User: The target is a bacterial YjdM C-terminal domain-containing protein: MAEDRRVWKDAFGNELKDGDSVTAIKDLKVRGSSSVVKVGTKVKNIRLSEGDHDIDCKIEGFGAMQLKSEYIKKA
The starting antibody Fv is: VH: QVQLVQSGAEVKKPGASVKVSCKVSGYDLKDLNTHWVRQAPGKGLEWMGGFYPEDDIIIYAQKFQGRVTMTEDTSTDTAYMELSSLRSEDTAVYYCATEPTDDDEELSDGPWGRGTLVTVSS VL: QSALTQPPSASGSPGQSVTISCTGTSSDDGDIDDVSWYQQHPGKAPKLMIYEDSKRPSGVPDRFSGSKSGNTASLTVSGLQAEDEADYYCSSDGGLDDLIVFGTGTKVTVL

This is the structural model for those sequences.
């Protein structure tokens, strides 16, 4: 029986899995221009999410974050 | 001018979940950062997290990570905060509060909802 | 959980000034940033009084002023009036753990 599950992909089509390391491919604005996750920020040990946001992660200085997989690249 | 109307008070048992709503009028929710803040009786303010729509980011305070979910419905301009696995320490008034995503917009009295009392008791 | 340190109380007579401090608990690199101040009367939602360290929203009197130096922010309420009796909270970008952190709160009494 075929498995009926969602496939998460990074901005370049690479399949993502729980525990992967990724990097931000652009500056991500949180609170205007002064609160920004810089391009190239490395994020380890991601978790995939079934909701509207693809990725659960933790980023130093921001804490627990949910973001879209279109903004990251698999390391 | 911006108004935040929150859902009514709730009484819950330990282990249950609660979902508080915050309906925004006078502004488009997609152009607002929305924060959730709670205050236990006689205590200070506690930031729970926020929804940051510019790059579609959600951030949770570490204390609530794993128990809180924040969502938004832009078709109804309504923000939601759901807190699960409730315990007596979660008894508090829960506020939504907004600010424009645009740094250049001058803030007025910065709107807060009136708060939603959630009481957790057996 | 982290919190910014505020004095528990402050007081002044009508027409005097009161200054409330808000100090980060971070170590070597932790500076508070983008400080806001909120006024809360009993039973009411907080009201934004100061943002971006020193800016006043529309409708907030100029007798409320904010400043920041190093890891300490200050709110000064001059020309104290009876309605200024309230709880006051600062907020800042948090330390290492959380994006936003509130202060412990200060009860201001007008004598």
Where do they meet?

Model: The site spans the target's strands and loops at K26–S35 and K58–K68, plus H53 and Y71. Numbering is sequential along each chain, not by an antibody scheme. Every structure and outcome here is a computed prediction, with no laboratory measurement behind it.

User: What does heavy-chain E106D + light-chain D97W do?

Model: It ranks better and becomes the current lead. In CDR-L3, D97 only grazes the target's G63, whereas tryptophan lies against K58, I59 and E60, plausibly burying more surface. Light-chain L96 also gains a backbone hydrogen bond to target G61. Heavy-chain 106 makes no lasting contact either way.

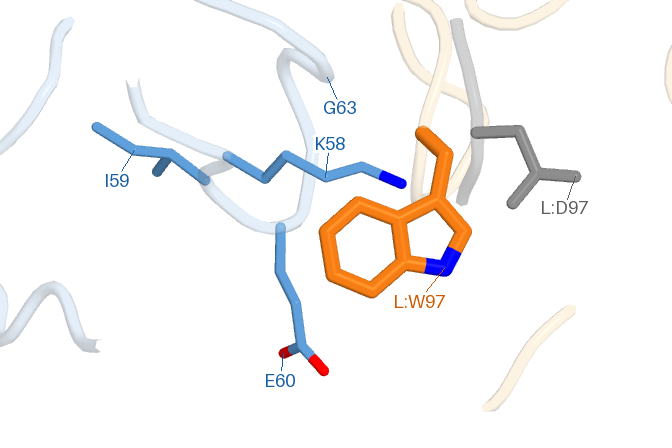
Light-chain D97W is shown near target K58, I59, E60 and G63, with the old side chain gray, the new one orange and target residues blue. Each close-up shows one of several predicted models, with close polar atoms joined by dashes; the text counts only contacts that most of the models share.

User: And heavy-chain N33K + light-chain L99V?

Model: This mutant ranks far worse, with no reliable pose. In the current lead, heavy-chain N33 brushes target V30 and R31, while light-chain L99 nestles against both and F62. Lysine might repel R31, or valine might be too short; the pair cannot tell us which.

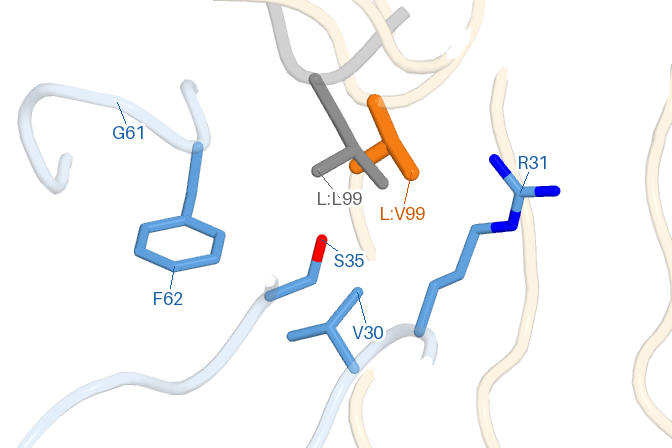
Light-chain L99V is shown with target V30, R31 and F62.

User: How about light-chain D93Q + L96H?

Model: The ranking barely moves, so neither is kept. Glutamine trades D93's salt bridge with target R31 for hydrogen bonds to R31 and the S34 backbone. Light-chain D34 picks up a salt bridge to R31, perhaps compensating. Histidine hydrogen-bonds to target E60, which leucine rested against, and retains the G61 backbone bond.

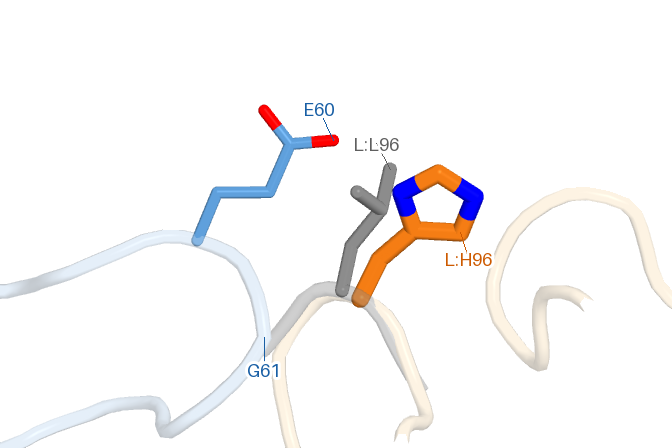
Light-chain L96H is shown with target E60 and G61.

User: What if light-chain W97D restores the aspartate?

Model: That ranks far worse. Packing on target K58, I59 and E60 gives way to glancing contact with F62 and G63, and the neighboring G61 backbone bond disappears. A new salt bridge from heavy-chain D103 to target R31 does not make up for it. Since heavy-chain E106D is still present, this points to tryptophan as the source of the earlier gain.

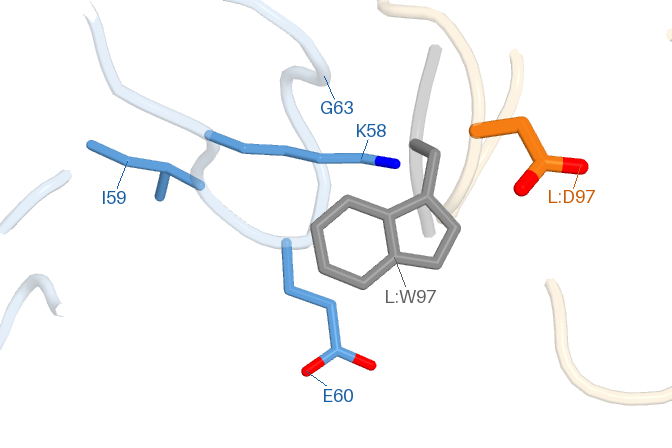
Light-chain W97D is shown with target K58, I59, E60 and G63.

User: Does light-chain D93E change anything?

Model: It ranks about level, and aspartate stays. The longer acid keeps the salt bridge to target R31 and hydrogen-bonds to S35, while light-chain D34 again pairs with R31. These additions bring no evident benefit.

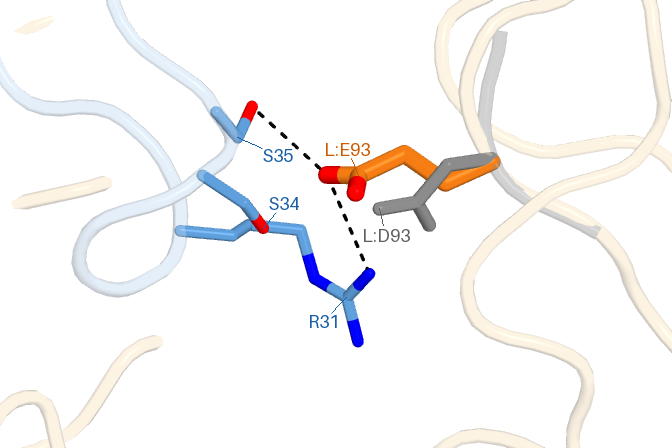
Light-chain D93E is shown with target R31, S34 and S35.

User: What about light-chain L99G + I100L?

Model: Together they rank far worse, and no dependable complex emerges. Both original side chains press against target R31, and L99 also shares a backbone hydrogen bond with F62. Glycine removes a side chain and may loosen the loop, though the change in branching at 100 could also matter.

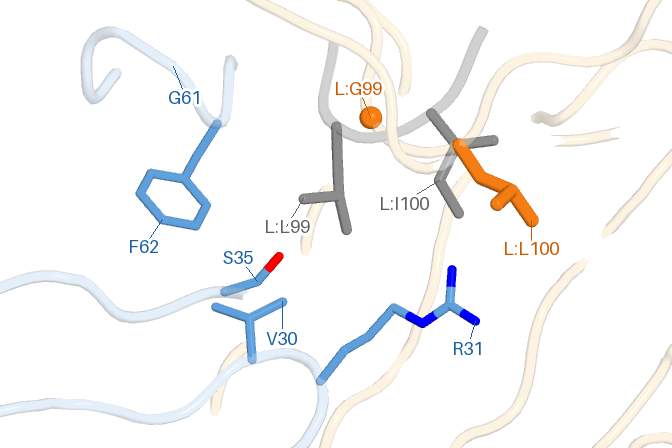
Light-chain L99G + I100L is shown with target V30, R31 and F62.

User: And heavy-chain D55Y + D103H?

Model: The mutant ranks better and takes over as the current lead. In CDR-H2, D55 touches target L28, forms a salt bridge with K26 and hydrogen-bonds to the K29 backbone. Tyrosine gives up those bonds but spreads across K26, L28, K29 and Y71; its ring probably suits these largely hydrocarbon side chains. Position 103 exchanges faint contact with target G32 and S33 for faint contact with K29, and heavy-chain T101 gains a hydrogen bond to K29. The edits' separate shares are unknown.

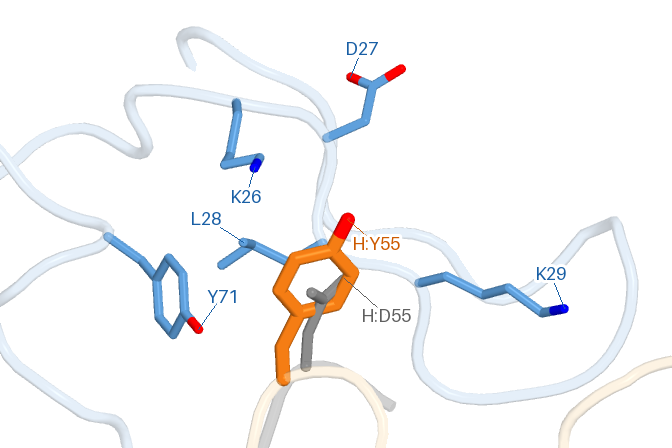
Heavy-chain D55Y is shown with target K26, L28, K29 and Y71.

User: How does light-chain L96K fare?

Model: It ranks better, giving a new current lead. Lysine preserves the backbone bond to target G61 and lies along E60, while heavy-chain H103 settles against target G32. A positive charge near E60 may help, although no salt bridge is predicted.

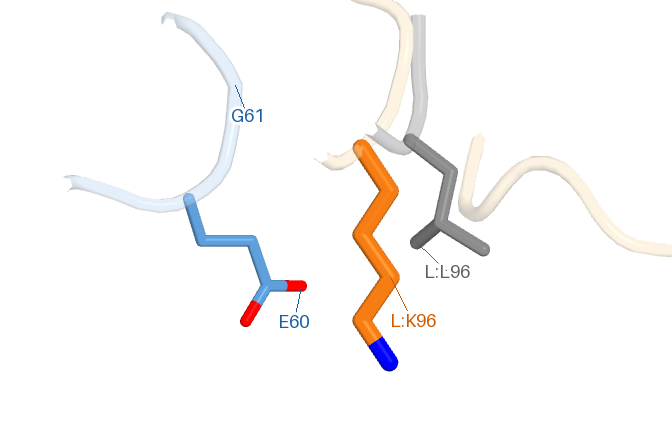
Light-chain L96K is shown with target E60 and G61.

User: What happens with heavy-chain E54D?

Model: The rank is essentially unchanged, so glutamate remains. The shorter acid still forms the salt bridge to target K29 but no longer packs against it, and heavy-chain D56 loses some contact with target H53. Either acid seems adequate.

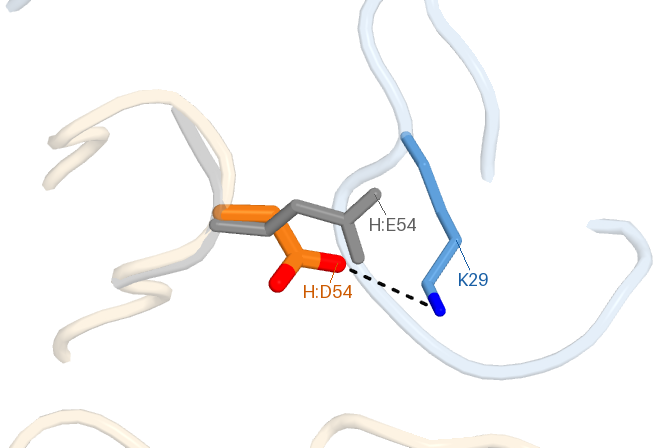
Heavy-chain E54D is shown with target K29.

User: And heavy-chain I59Y + light-chain L99M?

Model: Far worse is how this pair ranks, with its placement uncertain. Heavy-chain I59 normally fits against target V30, F62, G63 and M65, and light-chain L99 also meets F62. Tyrosine may crowd this hydrophobic patch, or methionine may fit it less well than leucine.

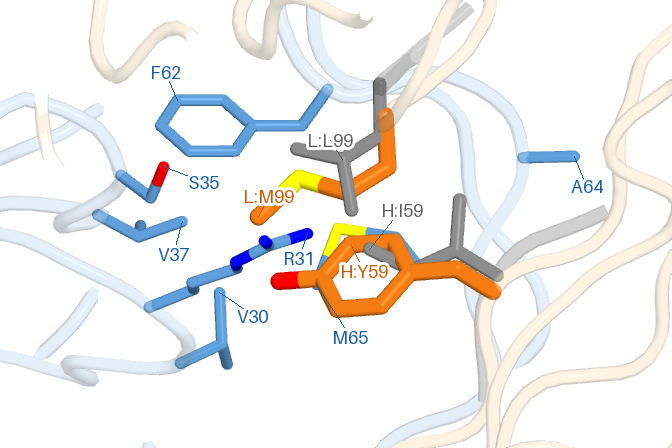
Heavy-chain I59Y + light-chain L99M is shown with target V30, R31, F62 and M65.

User: What about heavy-chain Y52F + H103S?

Model: It roughly ties with the current lead and is not adopted. Phenylalanine covers target V30 and R31 as tyrosine does, while serine keeps histidine's contact with G32 but loses S33. Neither the hydroxyl at 52 nor the ring at 103 appears essential.

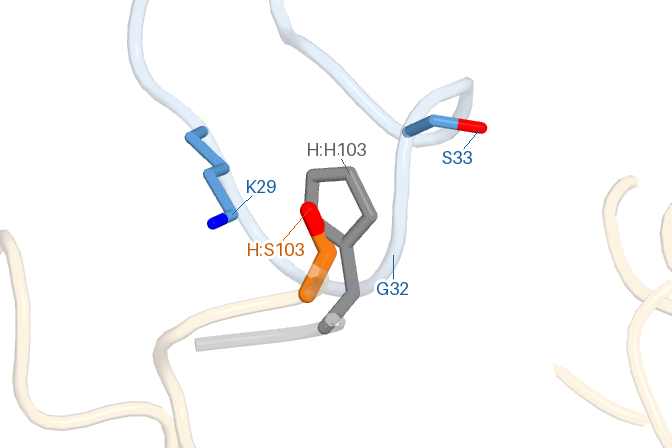
Heavy-chain H103S is shown with target K29, G32 and S33.

User: And heavy-chain Y52R?

Model: This one ranks far worse and yields no trustworthy pose. It removes the aromatic ring from target V30 and R31 and would put a positive charge beside R31. Either could account for the drop.

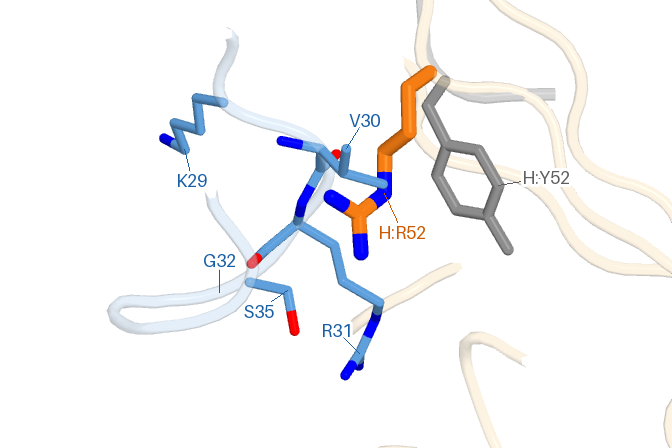
Heavy-chain Y52R is laid onto the earlier design's pose near target V30 and R31.

User: How does heavy-chain N33E + light-chain G94A do?

Model: It ranks worse. Glutamate turns slight contact with target V30 and R31 into packing and a salt bridge on R31, while alanine loses glycine's faint touch on G61. However, heavy-chain E54 and T101 lose their bonds to target K29, and heavy-chain H103 leaves G32. Those losses may outweigh the new bridge, and either edit could cause them.

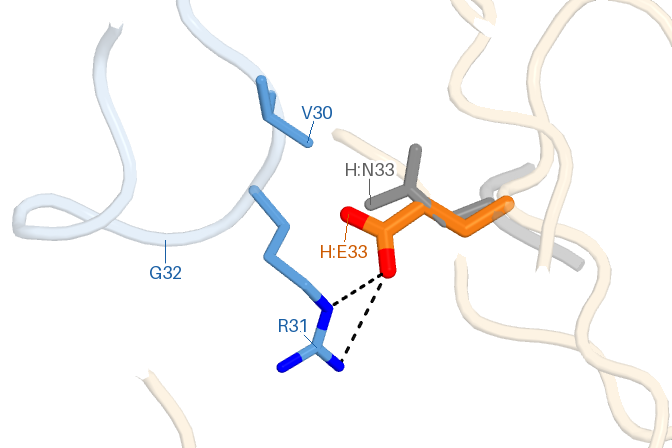
Heavy-chain N33E is shown with target V30, R31 and G32.

User: What does heavy-chain Y55K do?

Model: The mutant ranks far worse. Lysine still reaches target L28 and Y71 but loses K26 and K29, and heavy-chain D56 partly releases target H53. A flexible, positive side chain is probably a poor substitute for a ring beside two lysines.

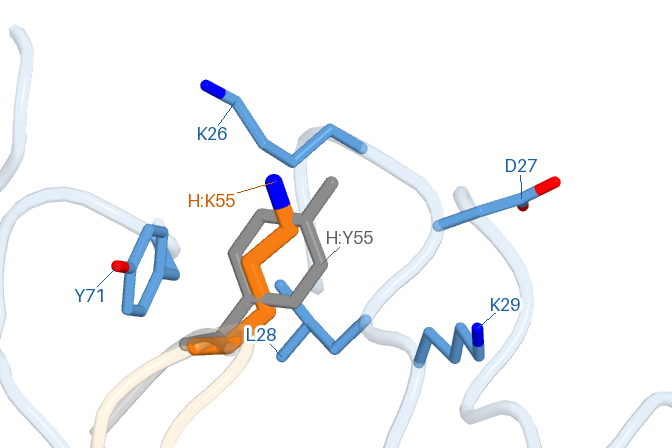
Heavy-chain Y55K is shown with target K26, L28, K29 and Y71.

User: And light-chain D29N?

Model: It ranks much the same, leaving the current lead in place. This CDR-L1 aspartate has no consistent contact, and asparagine only skims target E60, so the charge here seems to matter little.

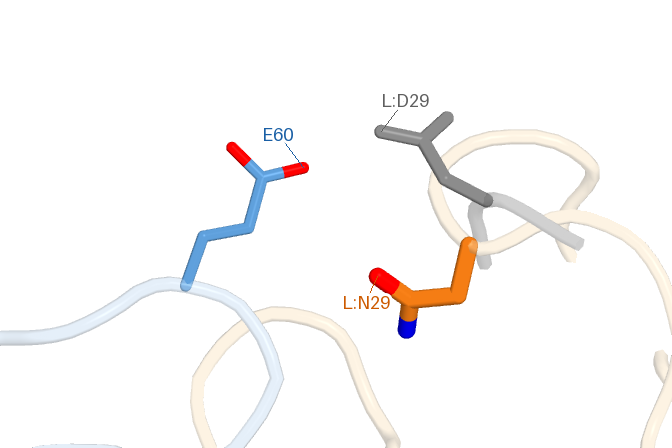
Light-chain D29N is shown with target E60.

User: What about heavy-chain N33L + Y55T?

Model: That combination ranks far worse. Leucine packs on target R31, which asparagine hardly touched, but heavy-chain Y52 and light-chain D93 lose their packing there. Threonine retains target L28 and K29 and hydrogen-bonds to K29 and Y71, yet no longer covers K26 or Y71. Losing the ring is a plausible cause, though leucine may contribute.

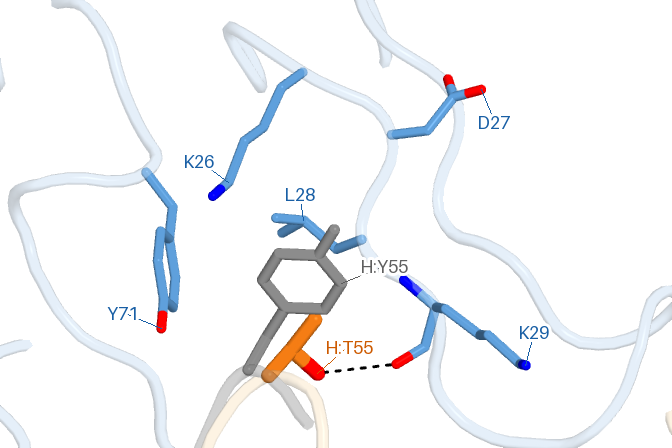
Heavy-chain Y55T is shown with target K26, L28, K29 and Y71.

User: Which design comes out best?

Model: The one carrying heavy-chain D55Y + D103H + E106D and light-chain L96K + D97W. It ranks far better than the start, with a confidently predicted interface.

Its sequence is: VH: QVQLVQSGAEVKKPGASVKVSCKVSGYDLKDLNTHWVRQAPGKGLEWMGGFYPEYDIIIYAQKFQGRVTMTEDTSTDTAYMELSSLRSEDTAVYYCATEPTDHDEDLSDGPWGRGTLVTVSS VL: QSALTQPPSASGSPGQSVTISCTGTSSDDGDIDDVSWYQQHPGKAPKLMIYEDSKRPSGVPDRFSGSKSGNTASLTVSGLQAEDEADYYCSSDGGKWDLIVFGTGTKVTVL

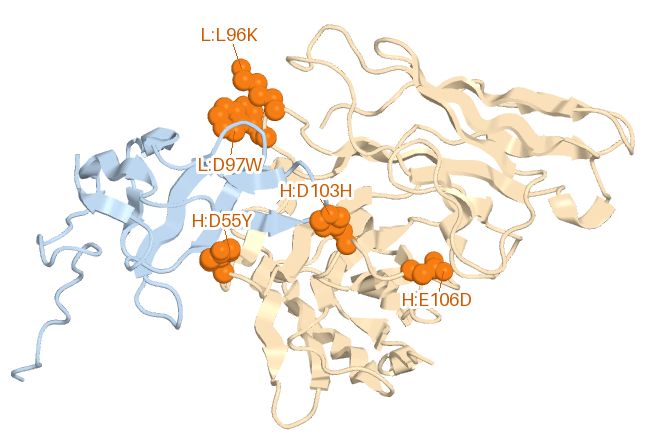
The whole final complex shows the target pale blue, the binder pale orange and side chains that differ from the start as orange spheres.

User: So what does this target want from a binder?

Model: The predictions favor aromatic rings on both flanks: tryptophan at light-chain 97 over target K58–E60, and tyrosine at heavy-chain 55 over K26, L28, K29 and Y71. Lysine suits light-chain 96, beside target E60.

In the center, they favor tyrosine or phenylalanine at heavy-chain 52 against target V30 and R31. Heavy-chain I59 and light-chain L99 around target F62 look worth preserving, though both change only in paired edits. Acids at heavy-chain 99 and light-chain 34 and 93 meet target R31, with glutamine apparently tolerated at 93, and either acid at heavy-chain 54 pairs with K29. Heavy-chain D56 engages target H53 and K68, while heavy-chain 58 and 60 make backbone bonds to target Q66 and A64.

The predictions argue against arginine at heavy-chain 52, lysine at heavy-chain 55 and aspartate at light-chain 97. They also suggest caution at heavy-chain 33, where every mutant ranks worse, albeit always with a second edit. Extra hydrogen bonds or salt bridges do not by themselves ensure a better rank.